# Two helices on a VapC-family toxin: which binder mutations are predicted to help?

The target is a type II toxin-antitoxin system VapC family toxin from Planctomycetia, and the sequence used may be only one domain of it. VapC toxins are generally RNA-cutting enzymes held in check by a partner antitoxin.

Target sequence: MPRNRRFGLDTSVVLRLLTGEPEPQAERAAQFLVEALDSGDWLIVSDLVICEAYFALHTHYEVPKREAIDILAQMLTEGPVQAVDGSPVLNVLKASAKGSQKPGFVDRLIQAQYEALKAETVSFEKASRRLPRTQVL

The binder is a 68-residue minibinder: two helices joined by a very acidic loop.

Starting design: VLYLRARASLLRLFWILLRIFQEVRNDGDDDDEEDEIMKAIILAVFREAREAAREYVRSVLRRRRRRQ

Nothing here was measured at the bench: the structures and the effects on binding are all computed.

In the starting model, both helices lie on a target surface built largely from helices. The first helix places Phe14, Trp15, Leu18 and Phe21 over a greasy strip that includes the target's Leu17, Leu33, Val34 and Leu37. Around that strip, binder arginines meet target acids: Arg12 pairs with Glu78 and Arg25 with Asp38. The second helix adds Ile42, Leu43 and Phe46 near target Ala30 and Val34, then Arg50 beside Glu23 and Glu27. Its far end reaches target Tyr61 and Glu62.

Each mutant below is compared with the reference, meaning the best design so far. The starting design is the first reference.

## W15V

This mutant changes Trp15, in the middle of helix 1, to valine. It is a far poorer predicted binder, so the reference stays as it is. In the reference, Trp15 spreads over target Leu17, Leu33, Gln74, Met75, Glu78 and Val81. With valine, the model no longer places the binder reliably, so there are no new contacts to read. A likely reason is size: valine is much too small to cover what the indole covers.

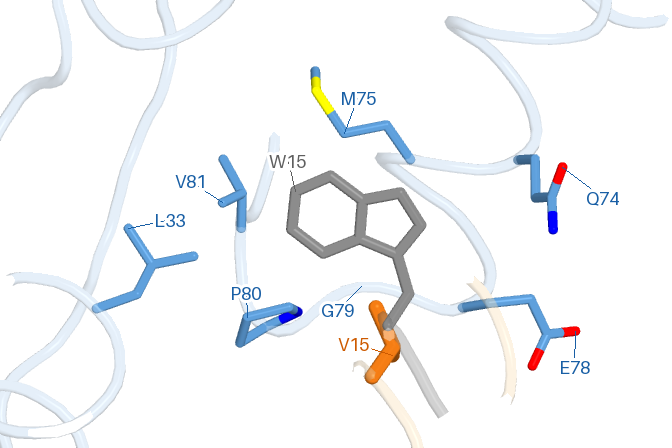
Close-up of W15V, with the old side chain in gray, the new one in orange and target residues Leu33, Gln74, Met75, Glu78, Gly79, Pro80 and Val81 in blue. These views use one predicted model apiece and draw its polar contacts as dashes; the text goes by what most predictions agree on, which may be fewer bonds.

## L4A, R7I, R25D and R54E

Three of these mutations are in helix 1 and one, R54E, is in helix 2. Together they are computed to be unfavorable, and none is kept. The side chain of Arg7 hydrogen-bonds to the backbone of target Leu17, Leu18 and Thr19, whereas Ile7 only grazes Leu18. Arg25 forms a salt bridge with target Asp38, and Asp25 has no lasting contact. Position 4 touches Glu67 lightly before and after, and position 54 loses a faint touch on Glu21. Farther along, Tyr56 and Val57 also lose contacts. Swapping a positive charge for a negative one near Asp38 probably hurts, but the four effects can't be separated.

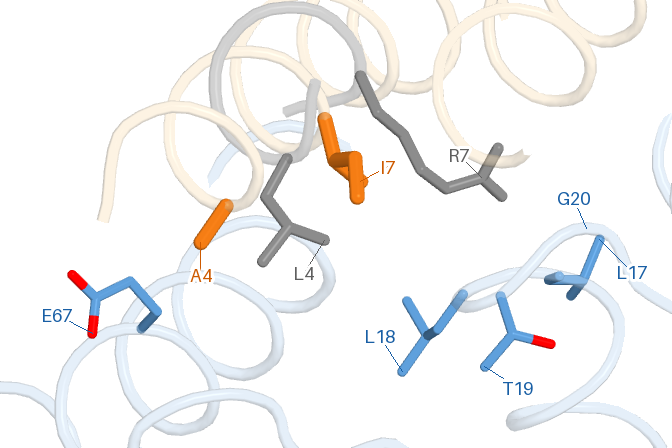
Close-up of R7I and L4A, with target residues Leu17, Leu18, Thr19, Gly20 and Glu67.

## R63K

Arg63 sits near the end of helix 2, where it forms a salt bridge with target Glu62. Predicted binding is about the same with lysine here, and the reference is unchanged. Lys63 only skims Glu62 in the model, so the defined salt bridge goes. Lysine does keep the positive charge near an acid, which may be enough at this spot.

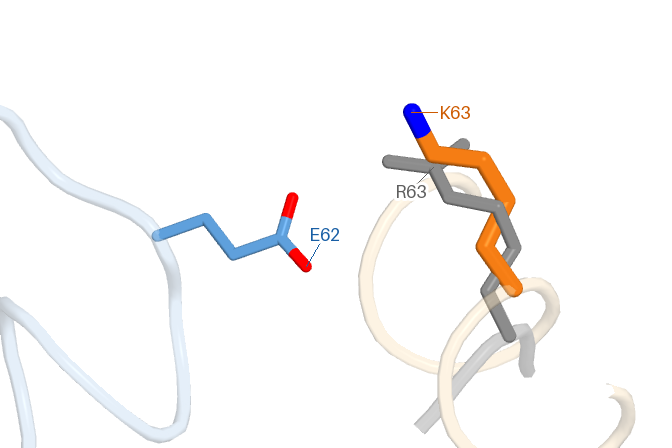
Close-up of R63K, with target residue Glu62.

## R50Q

This one trades a charged side chain for a neutral, polar one in the middle of helix 2. It is computed to be roughly neutral, and Arg50 stays in the reference. Arg50 rests on target Gly20 and Glu23 and forms salt bridges with Glu23 and Glu27. Gln50 loses both salt bridges, but its side chain hydrogen-bonds to the backbone of Gly20 and Glu23 and still touches Gly20. Phe46 also loses its contact with Glu27. The new hydrogen bonds plausibly make up for the lost charge pairing.

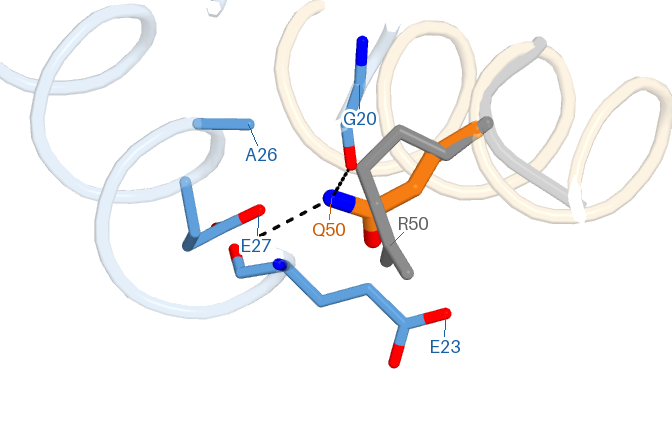
Close-up of R50Q, with target residues Gly20, Glu23, Ala26 and Glu27.

## R7F

Position 7 is mutated again, this time alone and to an aromatic residue. The mutant is a better predicted binder, and R7F is carried forward into the new reference. Arg7 gives up its side-chain hydrogen bonds to the backbone of Leu17, Leu18 and Thr19, and Phe7 lies against target Leu18 instead. Trp15 loses Leu17 and Phe46 loses Glu27. The contact list actually gets shorter, so it doesn't account for the gain by itself. One possible reason is that a greasy aromatic ring suits this leucine-containing patch better than a charged side chain does.

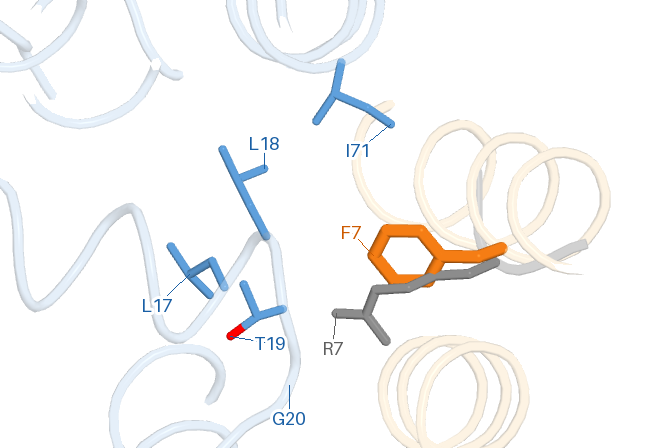
Close-up of R7F, with target residues Leu17, Leu18, Thr19, Gly20 and Ile71.

## F14L

Phe14 neighbors Trp15 on helix 1 and, in the new reference, sits against target Ala30 and Leu33. With leucine, predicted affinity is much lower, and the mutation is dropped. Leu14 makes no lasting contact with the target. Trp15 shifts too, gaining Gly79 but losing Leu33 and Val81, while Leu18 loses Val34. Leucine is still greasy, so the likely problem is the missing bulk and aromatic ring.

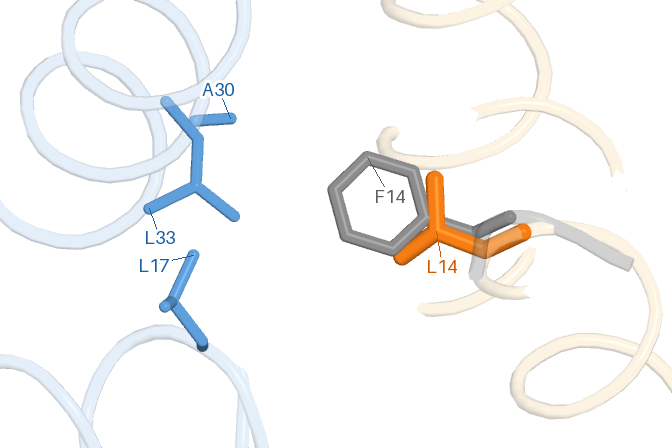
Close-up of F14L, with target residues Leu17, Ala30 and Leu33.

## A8M, D35V, V57L and L61K

A8M is in helix 1, and the other three are in helix 2. Together they make a better predicted binder, and all four enter the reference.

Ala8 offers only a backbone hydrogen bond to target Gln74. Met8 keeps that bond and also covers Asp70, Ile71 and Gln74. Asp35 had sat close to target Asp38, negative beside negative, and Val35 merely brushes it. Leu57 exchanges Glu21 for Thr19 and keeps Tyr61. Lys61 gives up contact with His60 for a light touch on Glu62. Elsewhere, Trp15 regains Leu17 but loses Leu33, Phe21 gains Val34, and the Arg19 side chain hydrogen-bonds to the backbone of Glu78. Phe7 and Leu11 both lose Leu18. The longer Met8 side chain and the removal of a like-charge clash are both plausible contributors, but no single mutation can be credited.

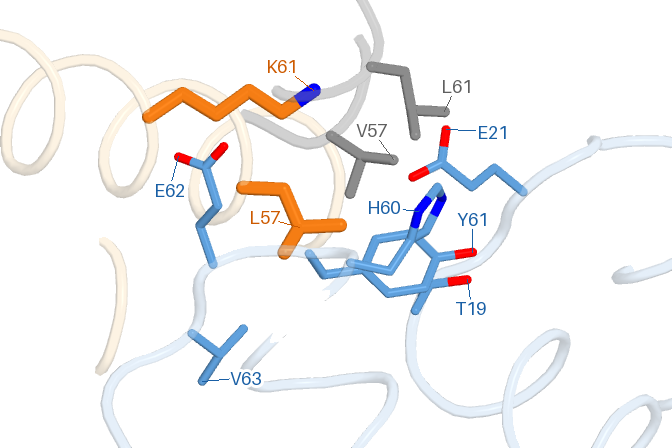
Close-up of V57L and L61K, with target residues Thr19, Glu21, His60, Tyr61, Glu62 and Val63.

## L4Y

Near the start of helix 1, Leu4 rests on target Glu67. Changing it to tyrosine leaves predicted binding about level, so leucine stays. Tyr4 keeps the Glu67 contact and adds a hydrogen bond to Asp70. The backbone of Arg12 gains a hydrogen bond to Gln74, while Leu18 loses Val34. That loss may offset the additions.

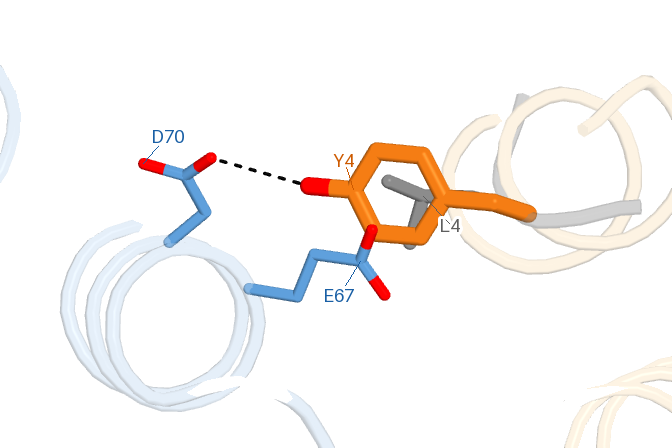
Close-up of L4Y, with target residues Glu67 and Asp70.

## R12F, L18Y, F21L and R25G

All four mutations fall on the target-facing side of helix 1. Predicted binding is far weaker, and the reference keeps its original residues. Phe12 still touches Glu78 but loses Gln74 and the salt bridge. Leu18 had covered Leu33, Val34, Leu37 and Pro80, whereas Tyr18 only brushes Asp38. Leu21 and Gly25 have no lasting contact, which also ends the Arg25 salt bridge with Asp38. Met8, Phe14 and Trp15 each lose a contact as well. Greasy cover and charge pairing disappear together, so the blame can't be divided.

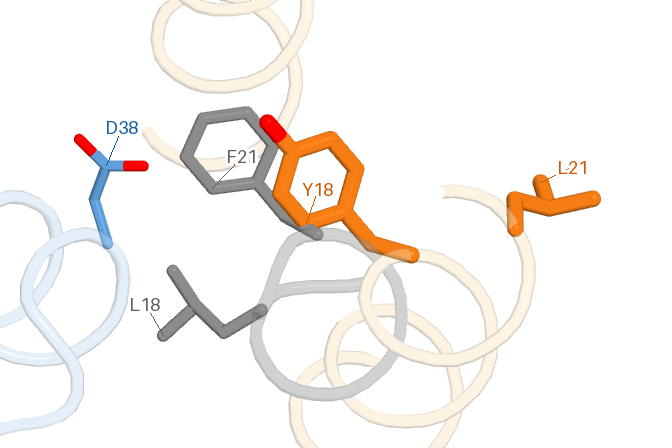
Close-up of L18Y and F21L, with the old binder laid onto the new pose and target residue Asp38.

## E34G, L43M, V60Q and R64S

This set runs from the start of helix 2 to its end. The mutant is computed to be about as favorable as the reference, which is retained. Position 34 touches nothing on the target either way. Met43 keeps Ala30 and Gln31 but loses Val34. Val60 had rested on Glu62 and Pro64, and Gln60 just skims that area. Ser64 hydrogen-bonds to Glu62 and stays against it, replacing the bond from the Arg64 side chain to the Glu62 backbone. Arg63 loses a salt bridge with Glu67. These modest losses seem tolerable, perhaps because much of the greasy contact survives.

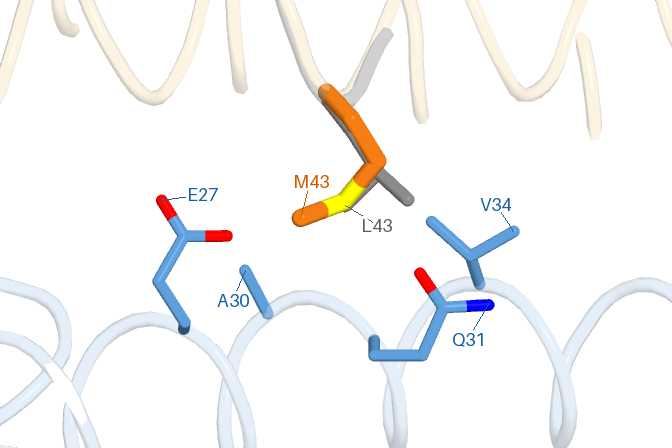
Close-up of L43M, with target residues Glu27, Ala30, Gln31 and Val34.

## R12T, L18F, V35K and K61N

Here two helix 1 positions change along with two in helix 2. The result is a far poorer predicted binder, and nothing is carried forward. Thr12 hydrogen-bonds to Gln74 but can't replace the Arg12 salt bridge with Glu78. Phe18 still reaches Leu33, Val34, Leu37 and Pro80, just as Leu18 does. Lys35 and Asn61 make only faint contacts, as their predecessors did. Met8 loses Ile71, Phe14 loses Ala30 and Trp15 loses Leu17, though Trp15 gains Leu33 and Gly79 and Leu4 gains Ile71. The lost charge pair at position 12 may contribute, but the contacts don't fully explain so large a drop.

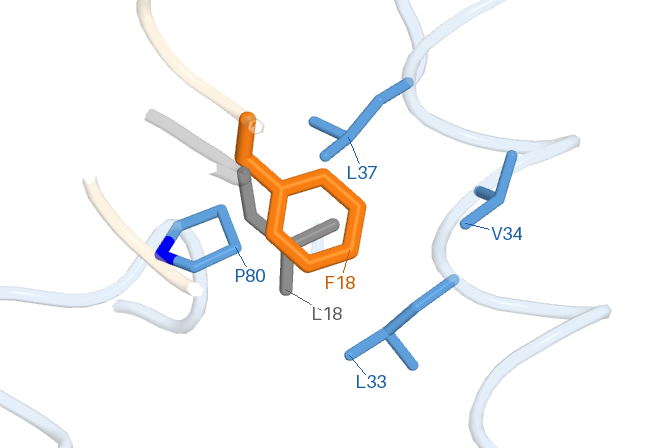
Close-up of L18F, with target residues Leu33, Val34, Leu37 and Pro80.

## L4M, I16W, L18H and F46Q

This mutant replaces four greasy residues, two of them with polar ones. Its predicted affinity is far lower, and the reference stands. Leu18 and Phe46 are both well covered in the reference: Leu18 by Leu33, Val34, Leu37 and Pro80, and Phe46 by Leu17, Ala26, Glu27 and Ala30. The mutant's placement on the target is too uncertain to give usable contacts. Polar His18 and Gln46 are probably poor matches for such greasy surroundings, though the mutations weren't separated.

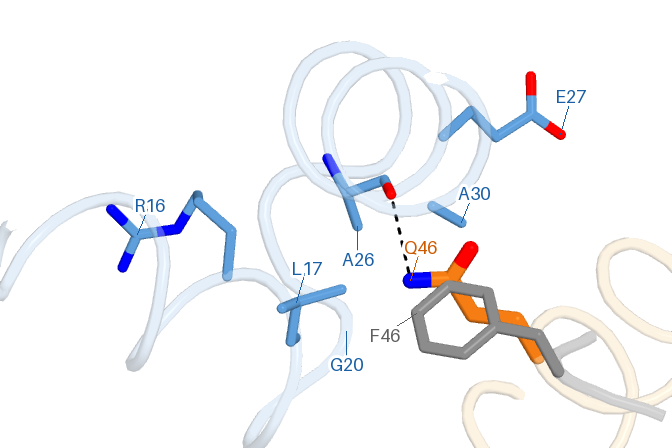
Close-up of F46Q, with target residues Arg16, Leu17, Gly20, Ala26, Glu27 and Ala30.

## L11Q, F14I, R47M and V60N

Phe14 changes again, now to isoleucine and with three companions. The mutant is computed to be strongly unfavorable, so all four are discarded. Ile14 loses the contact with Ala30 and finds no stable replacement. Gln11 grazes the same residues as Leu11. Met47 touches Glu23 and Glu27 but ends the Arg47 salt bridge with Glu27, and Asn60 loses Glu62 and Pro64. Leu4, Phe7 and Met8 also lose contacts, while Val1 and Tyr3 gain some. Isoleucine lacks the phenyl ring, which fits the earlier F14L result, but the other changes may matter too.

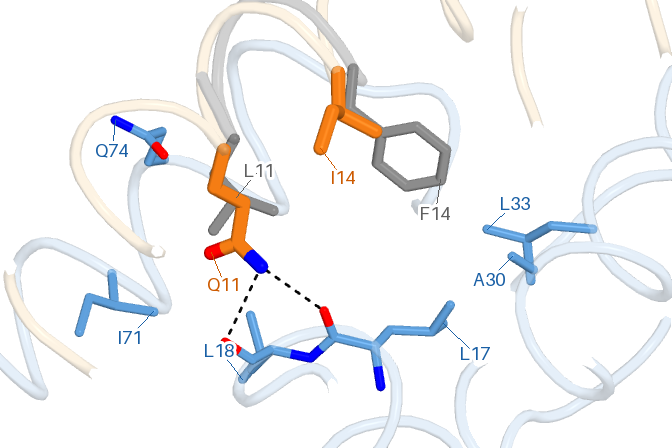
Close-up of L11Q and F14I, with target residues Leu17, Leu18, Ala30, Leu33, Ile71 and Gln74.

## V24R, V35D, L43M and V60I

V35D brings back the starting residue at position 35. This mutant is a poorer predicted binder, and the reference is kept. Asp35 again sits near target Asp38 with the same charge. Met43 gains Glu27 but loses Val34, and Ile60 keeps Glu62 but loses Pro64. Arg24 touches nothing. Phe7 and Leu11 gain Leu18, yet Met8 loses Asp70 and Gln74, and Leu18 loses Leu33. Charge repulsion at position 35 is a reasonable suspect, not an isolated cause.

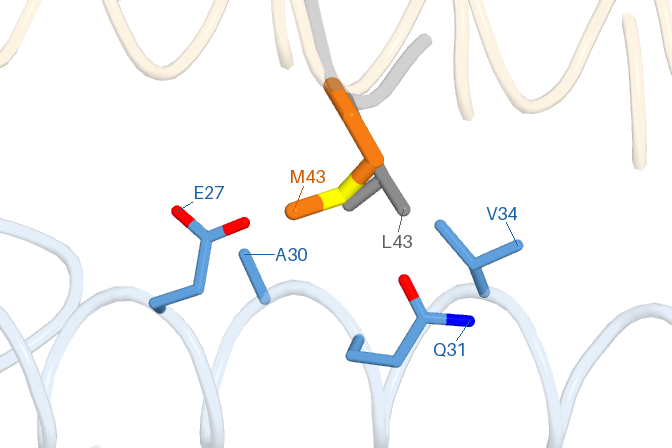
Close-up of L43M, with target residues Glu27, Ala30, Gln31 and Val34.

## R47W, Y56R, V60I and K61R

All four mutations are in helix 2. Predicted binding is weaker, and none is adopted. Trp47 has no lasting contact where Arg47 had paired with Glu27. Tyr56 rests on Val63 and Glu67 and hydrogen-bonds to Glu67; Arg56 forms a salt bridge with Glu67 instead. Ile60 trades Pro64 for Val63, and Arg61 gains a salt bridge with Glu21. Trp15, Arg19 and Leu57 each lose a contact. The new salt bridges evidently don't make up for the losses in the model, perhaps including Tyr56's aromatic surface.

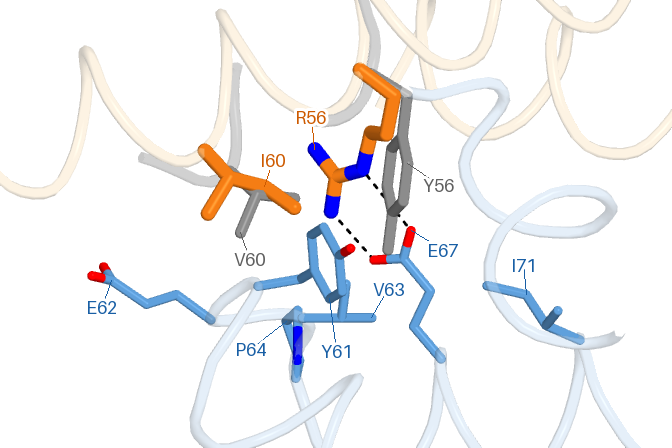
Close-up of V60I and Y56R, with target residues Tyr61, Glu62, Val63, Pro64, Glu67 and Ile71.

## R66E

Arg66 lies in the arginine-rich tail of helix 2. Reversing its charge leaves predicted affinity essentially unchanged, and arginine stays. Neither side chain has a lasting target contact, which probably explains the small effect.

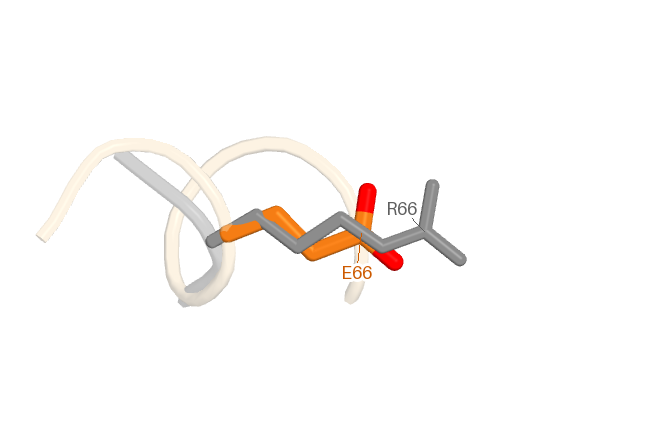
Close-up of R66E, where no target residue is close enough to be drawn.

## R64A

This mutation cuts Arg64 back to a methyl group. It is computed to be neutral or close to it, and the reference doesn't change. The side-chain hydrogen bond to the Glu62 backbone is lost, but Ala64 still touches Glu62. That bond appears to add little at this edge.

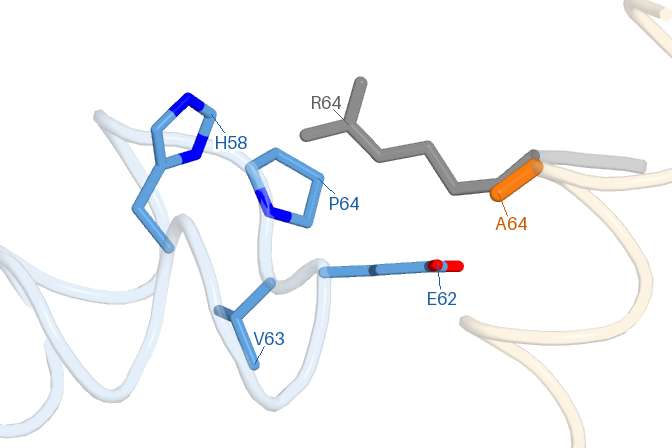
Close-up of R64A, with target residues His58, Glu62, Val63 and Pro64.

## Y56E

Tyr56 is now changed alone, to glutamate. The mutant is a poorer predicted binder, so tyrosine remains. Glu56 loses Val63 and Glu67 altogether. Met8 loses Gln74, Arg19 loses its hydrogen bond to the Glu78 backbone, and Arg63 loses its salt bridge with Glu67, while Trp15 gains Leu33. Losing the aromatic ring and adding a negative charge near Glu67 would both be expected to hurt.

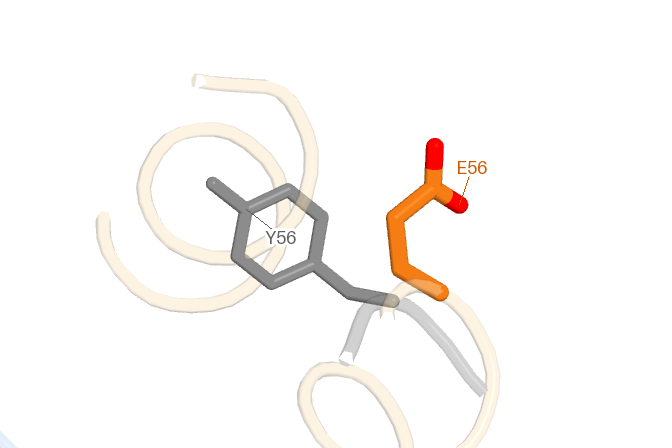
Close-up of Y56E, with the old binder laid onto the new pose and no target residue close enough to be drawn.

## F7L, F21L, F46A and K61R

Three phenylalanines shrink in this mutant, and one lysine becomes arginine. Predicted binding is about equal to the reference, which is not replaced. Leu7 brushes Leu18 rather than resting on Ile71. Leu21 keeps Val34 and Leu37 but loses Asp38, and Ala46 retains only a faint touch on Ala30. Arg50 loses its contacts with Glu23. In return, Leu4 gains Ile71, Phe14 gains Leu17, and the Arg25 side chain hydrogen-bonds to the Asp38 backbone. Those gains may balance the losses, though the contacts alone don't settle it.

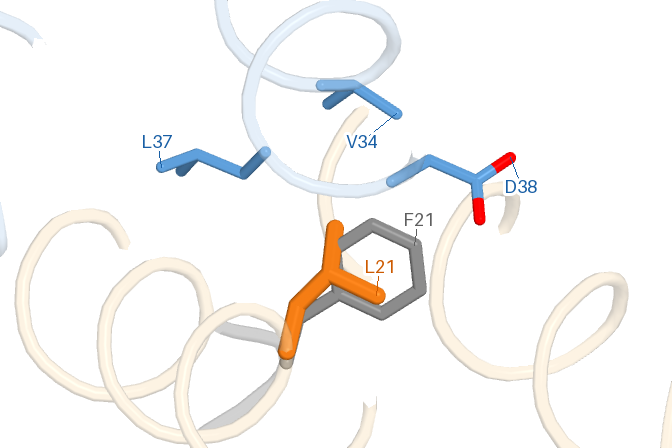
Close-up of F21L, with target residues Val34, Leu37 and Asp38.

## The best design

The best design carries R7F, A8M, D35V, V57L and L61K, and it is a far better predicted binder than the starting design.

Final sequence: VLYLRAFMSLLRLFWILLRIFQEVRNDGDDDDEEVEIMKAIILAVFREAREAAREYLRSVKRRRRRRQ

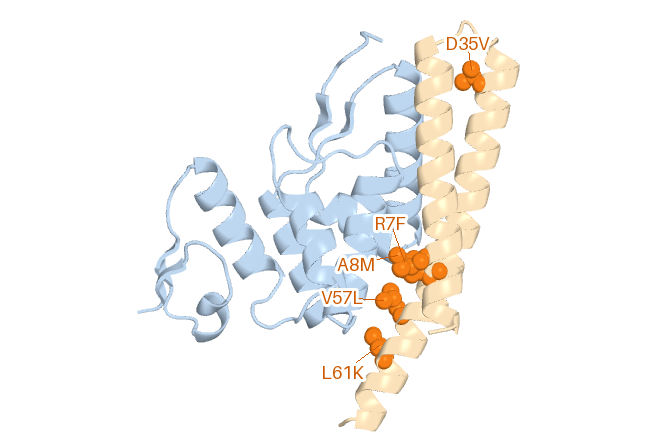
The whole final complex, with the target in pale blue, the binder in pale orange and the side chains that differ from the start as orange spheres.

## What this target wants from a binder

The predictions favor a large aromatic core on helix 1. Trp15 and Phe14 have the clearest support, since W15V and F14L are each sharply unfavorable alone. Position 7 prefers phenylalanine to arginine, although leucine was tolerated in one group. Leu18 is best left alone: tyrosine, phenylalanine and histidine there all came in much poorer groups, but none was tested by itself.

On helix 2, Tyr56 is worth keeping, because glutamate alone weakens predicted binding and arginine did no better within a group. Phe46 is less certain: glutamine appeared in a much poorer group, alanine in a neutral one.

Charge should complement the target's acids. Keeping Arg12 near Glu78, Arg25 near Asp38 and Arg47 near Glu27 is the cautious choice, though their replacements were only tested in groups. Near Asp38, position 35 seems better without a negative charge, and valine is the choice in the best design. Met8 and Leu57 also belong to that design, without separate proof of their value.

Positions 4, 50, 63, 64 and 66 look more forgiving, as each accepted at least one single mutation with little predicted change. What to avoid, then, is shrinking the Phe14–Trp15 pair, putting acids beside target acids, and counting on an extra salt bridge to replace lost greasy contact.